The target was a DUF4189 domain-containing protein from Gordonia asplenii.

Target sequence: MNLNIKRALTGGLLAMAASGAMLVPAQASAASNHWGAISYSPSTHAWGTAINFSSAGDARYVAKDKCGQSDCQVMTLNDNCGALVRNTSTNAFWWAYAPTRTAARAQAFEFAGWNPNTVLLTSTCVGD

Starting nanobody (VHH), numbered sequentially rather than by an antibody scheme: EVQLVESGGGLVQAGGSLRLSCVASGIILILQNMAWYRQPPGNERDWVATIEDEFTDYADSVKGRFTVSRDNAKNTLYLQMNSLEPEDTATYYCWDQQRQIWGQGTLVTVSS

Predicted complex (target, then binder):
């Protein structure tokens, strides 16, 4: 699977006039690195994040390594934002991604039904 | 109401193959974050594989032998199981992480 082939969003909108250095493929600044990930361990509630990687595999690996547990699961970000929430009474978790931080948070809580014991564990965006 | 229904389990000899299906009914949206779990007789339910968007992960015990895949047009999640071992004997469940829903399970028995 090649970068960005399956996603509706192309993360690589390069602004030629405003950010010339951002037009250099593979040597790009953080703004041209389109991949991130959030990782979470349901058994321990550990988590990790990674952003601004040039490959999805690297972002996923780094997030999983920061999560640090054998059961760490991963959600991938492609030029978007993610949020991770957990119900502290049941330990169920939800996550979502969206074009903005506010939308990603709202979607994750919506998946959780806005249950009163649900807390935000982390939220991050590619480009942060 | 959303339901998940597994099928494709059965009795197979060691070294054989099976393909499990999990059909989602009542779901209109893409099955974005799905997993397979298994429960060996007398044991806890163990994670087997996850598919998240285009990415997959596997438990070490099944890596290289099992492949998870998805056909969104059919609302179906698959688990291709090759090189089956007696230790793979279990009831296999699909799981929808977003909706927190289990299927009813399908039994796989691997004989020596």
């Amino acid at each position: 699977m090649n970068l960005n082939i399956k996603r509706a969003l192309t993360g690589g909108l390069l602004a030629m006039a405003a950010s010339g250095a951002m037009l250099v493929p593979a040597q790009a600044s953080a703004a041209s690195n389109h991949w991130g990930a959030i990782s979470y361990s349901p058994s321990t509630h550990a988590w990790g994040t990674a952003i601004n990687f040039s490959s999805a595999g690297d972002a996923r690996y780094v997030a999983k390594d920061k999560c640090g547990q054998s059961d760490c699961q991963v959600m991938t970000l492609n030029d978007n934002c993610g949020a991770l929430v957990r119900n502290t009474s049941t330990n169920a978790f939800w996550w979502a991604y969206a074009p903005t931080r506010t939308a990603a948070r709202a979607q994750a809580f919506e998946f959780a039904g806005w249950n009163p014991n649900t807390v935000l564990l982390t939220s991050t965006c590619v480009g942060d | 109401e959303v339901q998940l229904v597994e099928s494709g389990g059965g009795l197979v000899q060691a070294g054989g193959s099976l393909r499990l299906s999990c059909v989602a009914s009542g779901i209109i949206l893409i099955l974005q974050n799905m997993a397979w779990y298994r429960q060996p007789p007398g044991n806890e339910r163990d994670w087997v594989a996850t598919i998240e968007d285009e990415f997959t992960d596997y438990a070490d015990s099944v890596k290289g032998r099992f492949t998870v895949s998805r056909d969104n047009a059919k609302n179906t999640l698959y688990l291709q199981m090759n090189s089956l071992e007696p230790e793979d004997t279990a009831t296999y469940y699909c799981w929808d992480q977003q909706r927190q829903i289990w299927g009813q399970g399908t039994l796989v028995t691997v004989s020596s």

Nothing was measured at the bench; every structure and every effect on binding was a model's prediction.

The first variant was N33Q+Q97N. In the binder, N33 of CDR1 only grazed target W95, while Q97 of CDR3 lay against target F93 and hydrogen-bonded to its backbone. Once both mutations were in place, binding was expected to increase over the starting design. N97 kept both interactions with F93, and Q33 rested on W95, hydrogen-bonding to it and to the backbone of target V74. The longer reach of glutamine was a plausible reason, although neither mutation was tried alone. This became the working design.

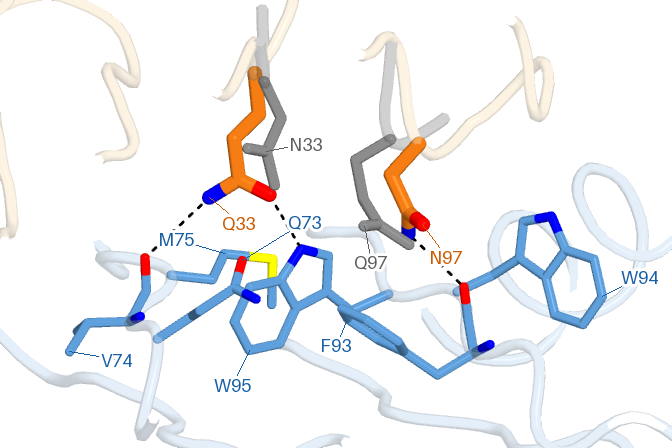
N33Q+Q97N near target V74, F93 and W95, with old side chains in gray, new ones in orange and target residues in blue. In every panel, a dashed line is a polar contact in that particular model; the description keeps to bonds found in a majority of the models.

M34I changed a CDR1 residue that had no lasting contact with the target. The prediction came back as a tighter binder than the working design. I34 made no steady contact either, and binder T50 lost a hydrogen bond to target Q73, so the contacts did not explain the gain. M34I was carried forward.

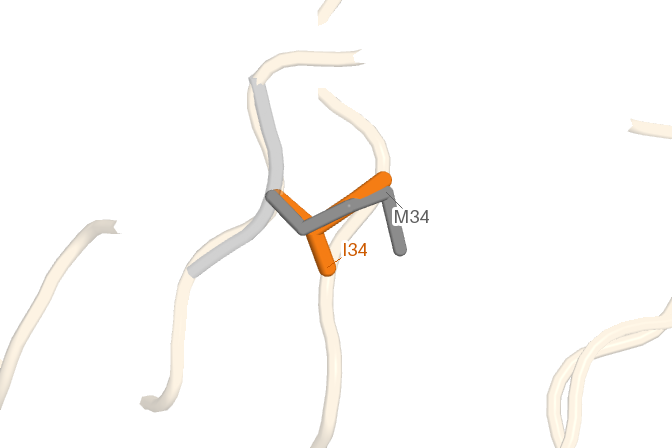
M34I, with no target residue close enough to be drawn.

D57S replaced the CDR2 aspartate that formed salt bridges with target R60 and K64. If serine was introduced there, the model indicated, binding would weaken. S57 only brushed R60, and the likely cost was the loss of a negative charge facing two basic helix residues. D57 was kept.

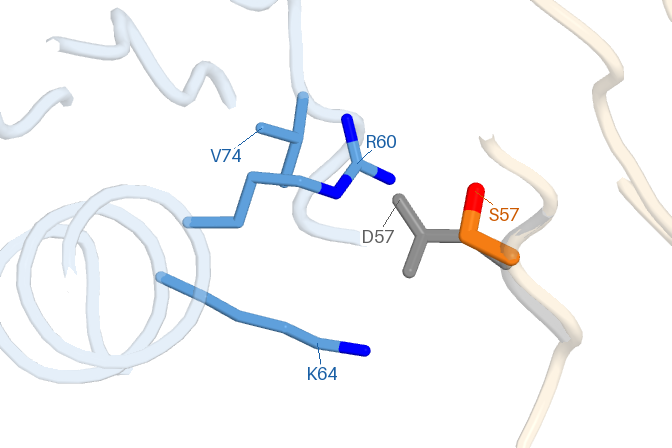
D57S beside target R60, K64 and V74.

N97I+Q100F put two hydrophobic residues into CDR3, where N97 had lain against target F93 and bonded to its backbone, and Q100 had leaned on target W94. Where these mutations were made, predicted affinity fell steeply. The model could not place the binder reliably, leaving no new contacts to read. An isoleucine side chain cannot hydrogen-bond, which may have mattered, but its effect could not be separated from that of F100. Neither was kept.

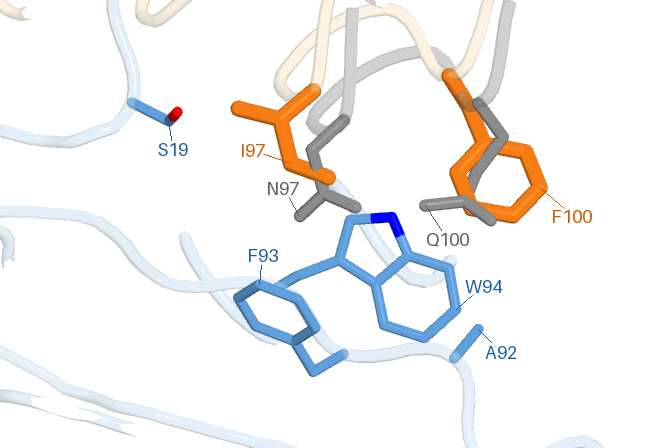
N97I+Q100F with target A92, F93 and W94.

F55M altered the CDR2 phenylalanine that nestled against target A56, R60 and T76. It likely made the binder far looser than the working design, and was dropped. No dependable binding geometry emerged. Since methionine is also hydrophobic, the result suggested that this spot between helix and strand needed the shape and rigidity of a ring.

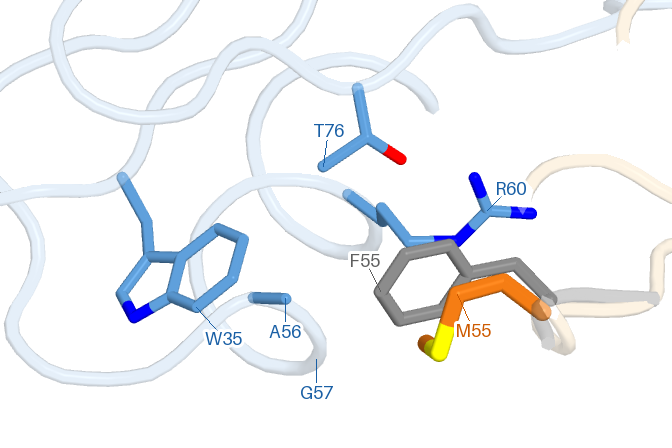
F55M among target W35, A56, R60 and T76.

F55L+Q100E changed the same ring, with its contacts to target A56, R60 and T76, together with the glutamine lying on target W94. Once the pair was included, binding was expected to decrease sharply, and the arrangement of the complex was uncertain. Loss of the ring would fit the F55M result, though the new charge at binder position 100 could also have contributed. The working design stood.

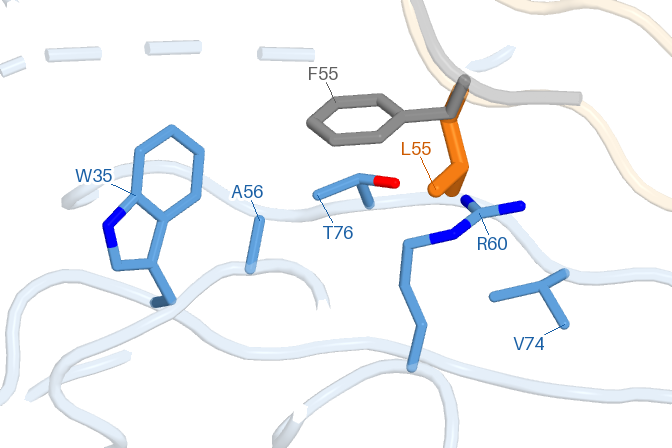
F55L, one of the two mutations, near target A56, R60 and T76.

D57E lengthened the binder's acidic partner for target R60 and K64 by one methylene. The computed outcome was a much looser binder, with no well-defined position on the target. Taken with D57S, this implied that the site depended on both the charge and the short reach of aspartate, which was retained.

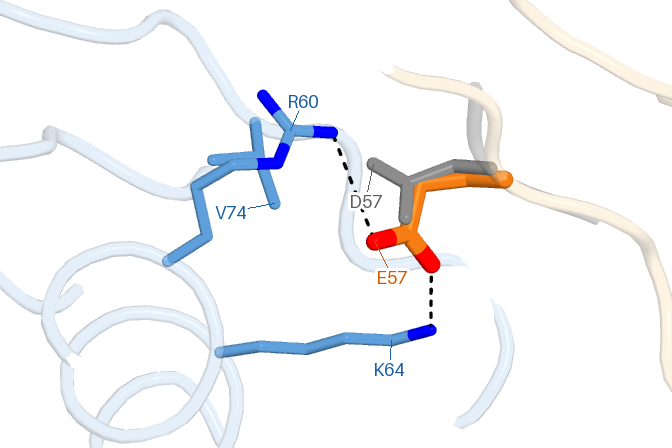
D57E alongside target R60, K64 and V74.

R99W+Q100I changed neighbors in CDR3, of which R99 had no persistent target contact and Q100 rested on target W94. If both were introduced, binding was predicted to weaken greatly. No trustworthy complex was obtained, so the cause stayed open, but extra hydrophobic surface near the target's aromatic strand was apparently not enough in itself. The pair was set aside.

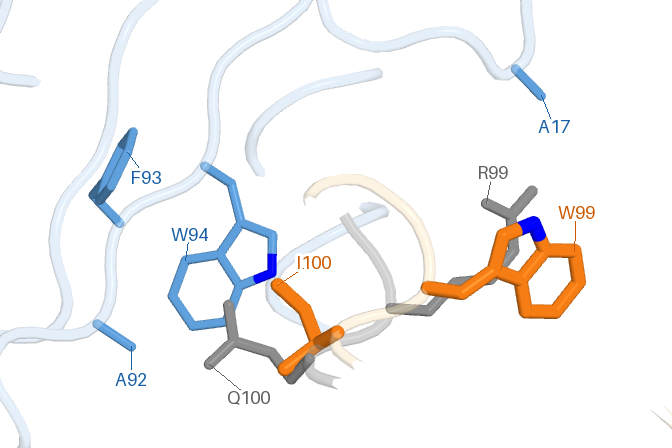
R99W+Q100I near target A92, F93 and W94.

D57Y+Q100M replaced the aspartate paired with target R60 and K64 and the glutamine touching target W94. With these substitutions, modelled affinity dropped a long way, and the binder had no clear placement. A bulky, neutral tyrosine could not form the salt bridges, a reason consistent with the other mutations of D57, while the share of M100 was unknown. Both were discarded.

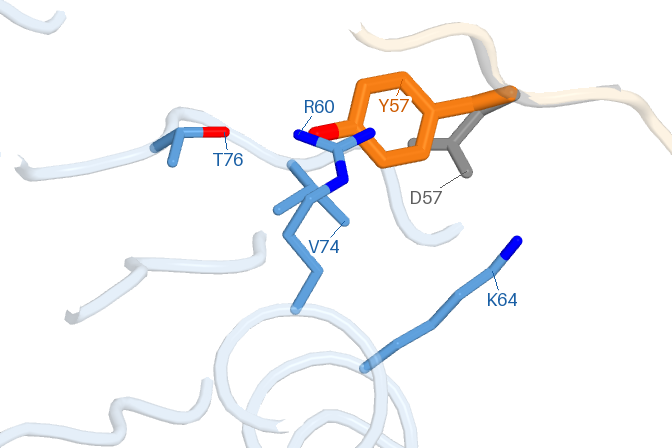
The D57Y mutation with target R60, K64, V74 and T76.

L31F+T56I combined a CDR1 site without regular target contact and a CDR2 site that skimmed target R60. The pair likely made the binder much looser than the working design, and was not adopted. The model settled on no convincing complex, and the sparse contacts of the original residues offered no explanation.

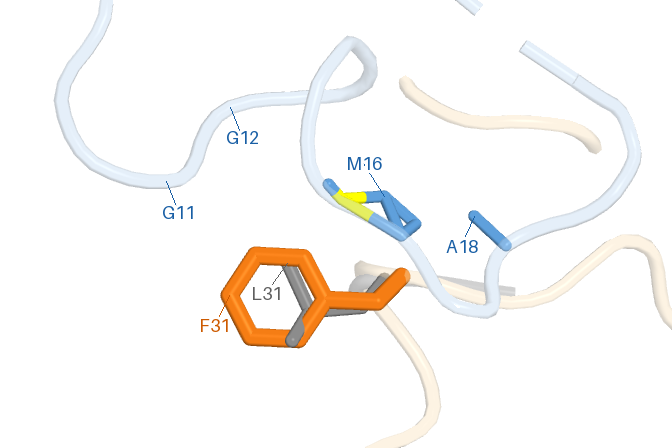
The L31F mutation with target G11, G12, M16 and A18.

In N97D+R99L, the binder's asparagine had contacted target F93 and bonded to its backbone, whereas the arginine had no steady partner. Once these mutations were applied, binding was expected to decrease substantially. The binder shifted, and D97 hydrogen-bonded to target W95 instead, while L99 stayed unengaged. Binder Q33 lost its hold on W95, and binder Y37 its bond to target Q73, although binder F55 and Q100 gained packing on target G57 and F111, respectively. Aspartate lacks the amide donor of asparagine, which may have released the loop from the F93 backbone. The working design was unchanged.

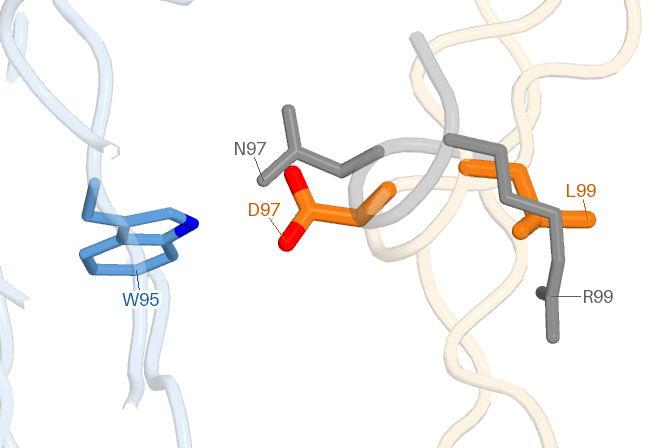
N97D+R99L with target W95.

E52Q+F55K changed two CDR2 residues. E52 had formed a salt bridge with target R60, touched M75 and hydrogen-bonded to the side chain and backbone of T76; F55 had sat against target A56, R60 and T76. The prediction was a far looser binder. It adopted a different orientation, with Q52 against target Y97 and F111, and K55 bonded to T76 and touching Y97. Removing an acid and swapping the ring for a cation probably made the loop a poor match for the surface around R60. Neither mutation was taken forward.

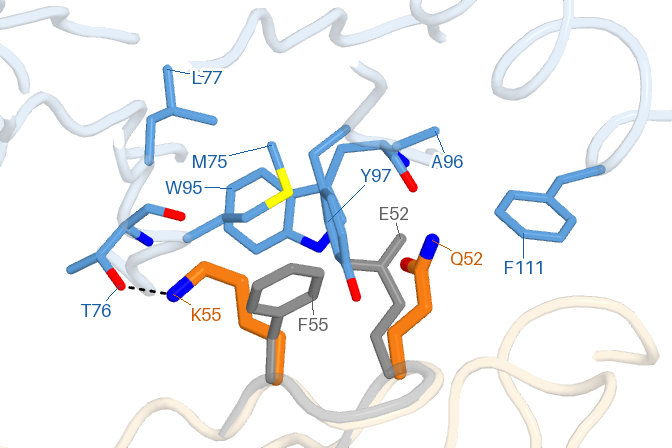
E52Q+F55K with target M75, T76, Y97 and F111.

I30R+Q100H involved a CDR1 isoleucine with no stable target contact and the CDR3 glutamine on target W94. If these went into the binder, binding was predicted to weaken. R30 found no partner, while H100 stayed on W94 and bonded to the backbone of target F93. The binder moved, however: its N97 traded the F93 backbone bond for one to target Q73, and its R99 reached target F111. Binder D57 lost target K64, and binder W47 left target D71. These losses may have outweighed the new contacts, and the variant was dropped.

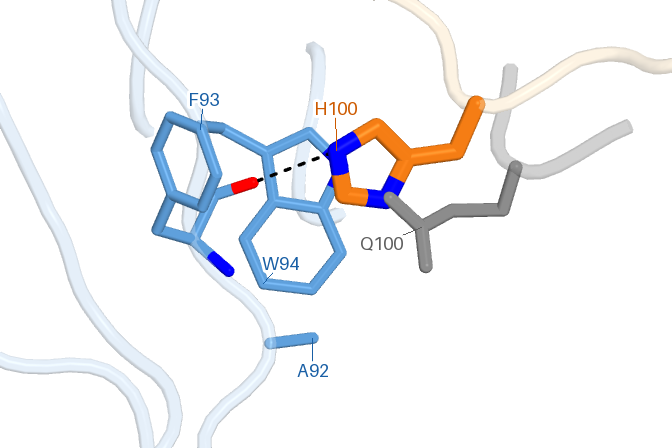
The Q100H mutation beside target A92, F93 and W94.

A59G removed a methyl group from a CDR2 residue that had no consistent contact with the target. Where this mutation was made, predicted affinity climbed. G59 only just reached target S70, too little contact to explain the result, though glycine may have let the backbone settle more comfortably. A59G joined the working design.

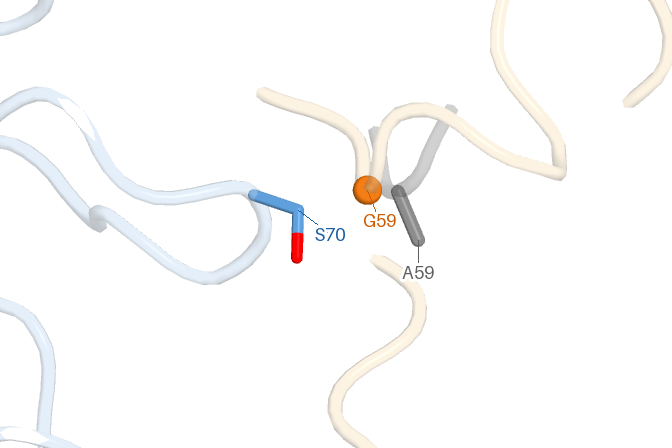
A59G near target S70.

Q33L+F55V replaced the glutamine bonded to target W95 and the V74 backbone, and the ring seated on target A56, R60 and T76. Together they likely made a far looser binder, and no reliable complex was modelled. Leucine could not supply those hydrogen bonds, and valine was much smaller than the ring, so either could have been responsible. Both were rejected.

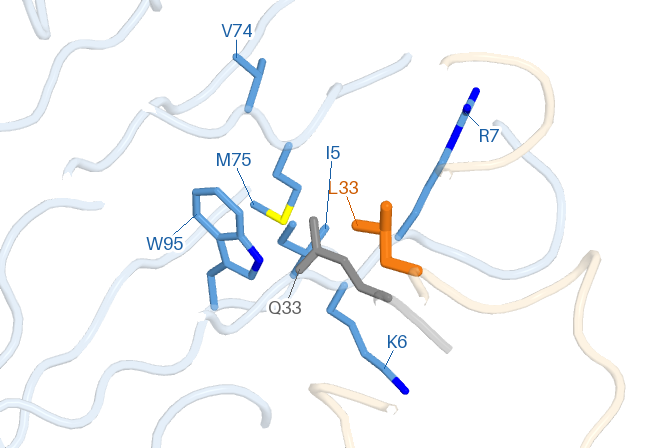
The Q33L mutation with target V74, M75 and W95.

T56R+N97T changed a threonine lightly touching target R60 and the asparagine held against target F93 and its backbone. Once both were present, binding was expected to decrease markedly. Neither new residue kept a steady contact, and the binder slid. Its Q98 gained target Y97, but its Q33, E52 and F55 lost their packing on target W95, M75 and T76, respectively. Repulsion between binder R56 and target R60, or the shorter reach of T97, could have caused the movement. The working design stayed as it was.

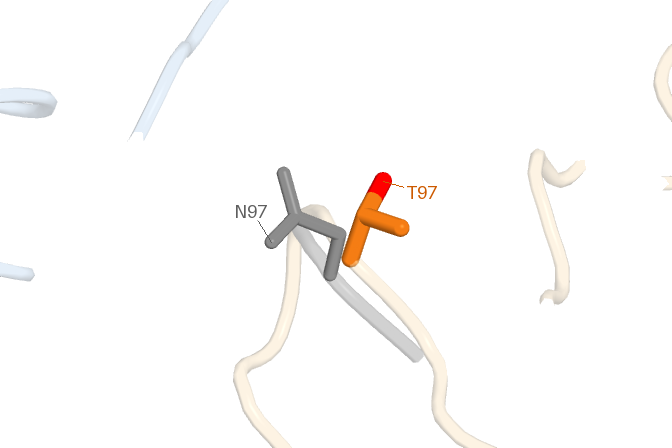
The N97T mutation, with no target residue within drawing distance.

Q32I altered a CDR1 glutamine that had hydrogen-bonded to target Y97 in the starting design but had no steady contact in the working design. Predicted binding came out about level. I32 was equally unengaged, which probably explained why it was tolerated. Q32 was retained.

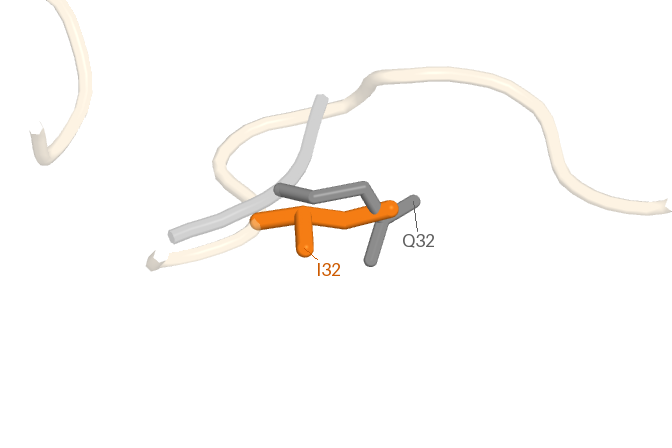
Q32I, with no target residue near enough to show.

E52M+T56W replaced the glutamate that paired with target R60, bonded to T76 and touched M75, along with the threonine at the edge of R60. If both were introduced, the model indicated, binding would improve. M52 kept only the packing on M75, and W56 hydrogen-bonded to R60 through its own backbone. Binder D53 now lay against target Y97 and bonded to it, and binder D57 gained packing on target V74, while binder Q33 lost its bond to the V74 backbone. A better overall fit of CDR2 may have repaid the lost polar contacts, though this variant alone could not credit either mutation. Both entered the working design.

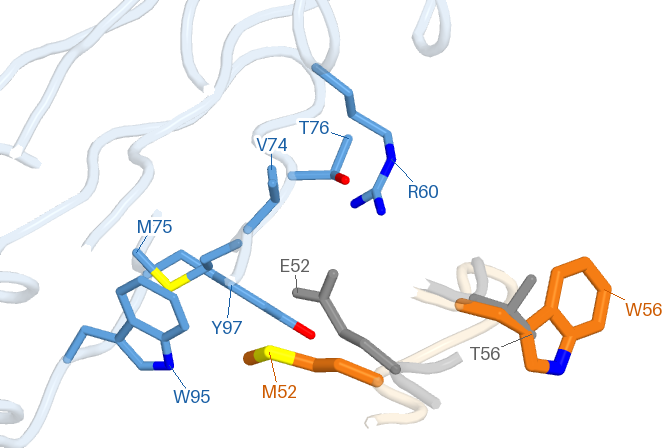
E52M+T56W among target R60, V74, M75, T76 and Y97.

Q32I+M52E changed the unengaged CDR1 glutamine again and restored glutamate in place of the methionine lying on target M75. Where both were made, computed affinity slipped. I32 made no steady contact. E52 recovered its links to target R60 and T76, and binder Q33 its bond to the backbone of target V74, but binder D53 lost target Y97. Because Q32I had been neutral earlier, M52E was the likelier cause. With W56 present, methionine seemed the better choice, perhaps because it allowed D53 to reach Y97. The variant was not kept.

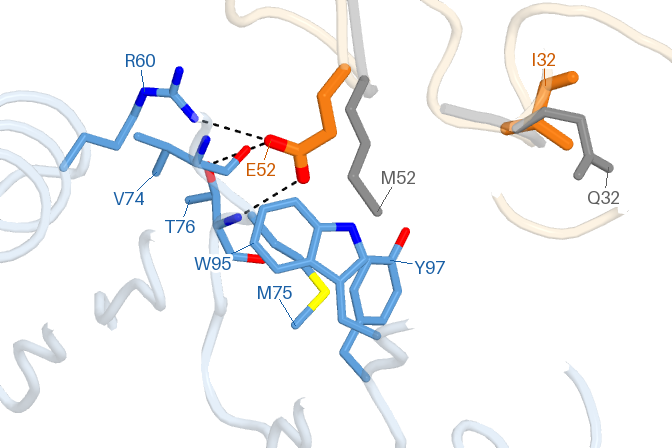
Q32I+M52E with target R60, M75, T76 and Y97.

The best design overall carried N33Q+M34I+E52M+T56W+A59G+Q97N. It was predicted to bind far better than the starting nanobody, and its interface was modelled with confidence.

Final sequence: EVQLVESGGGLVQAGGSLRLSCVASGIILILQQIAWYRQPPGNERDWVATIMDEFWDYGDSVKGRFTVSRDNAKNTLYLQMNSLEPEDTATYYCWDNQRQIWGQGTLVTVSS

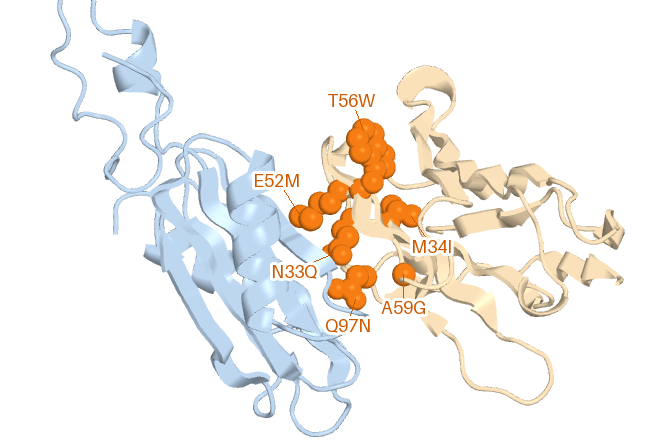
The whole final complex, with the target in pale blue, the binder in pale orange and side chains that differ from the start as orange spheres.

The predictions most clearly favored two CDR2 residues: phenylalanine at binder position 55, against target A56, R60 and T76, and aspartate at 57, facing target R60 and K64. Every variant that replaced either was predicted to bind more weakly, even the conservative F55M and D57E. Nearby, the preferred combination was binder M52 on target M75 with binder W56, an arrangement in which binder D53 engaged target Y97.

Along the target's aromatic strand, the predictions favored amide side chains, with binder Q33, N97 and Q100 on target W95, F93 and W94, respectively, and binder Q98 against the helix residue F111 of the target. Binder Y37, W47 and T50 gathered around target Q73 but, like Q98, were never varied. Isoleucine at binder position 34 and glycine at 59 helped for reasons the contacts did not reveal. The predictions argued against losing the ring at 55 or changing the charge or length at 57. They also disfavored hydrophobic or acidic replacements for the amides at 33, 97 and 100, although those were only ever tried alongside a second mutation.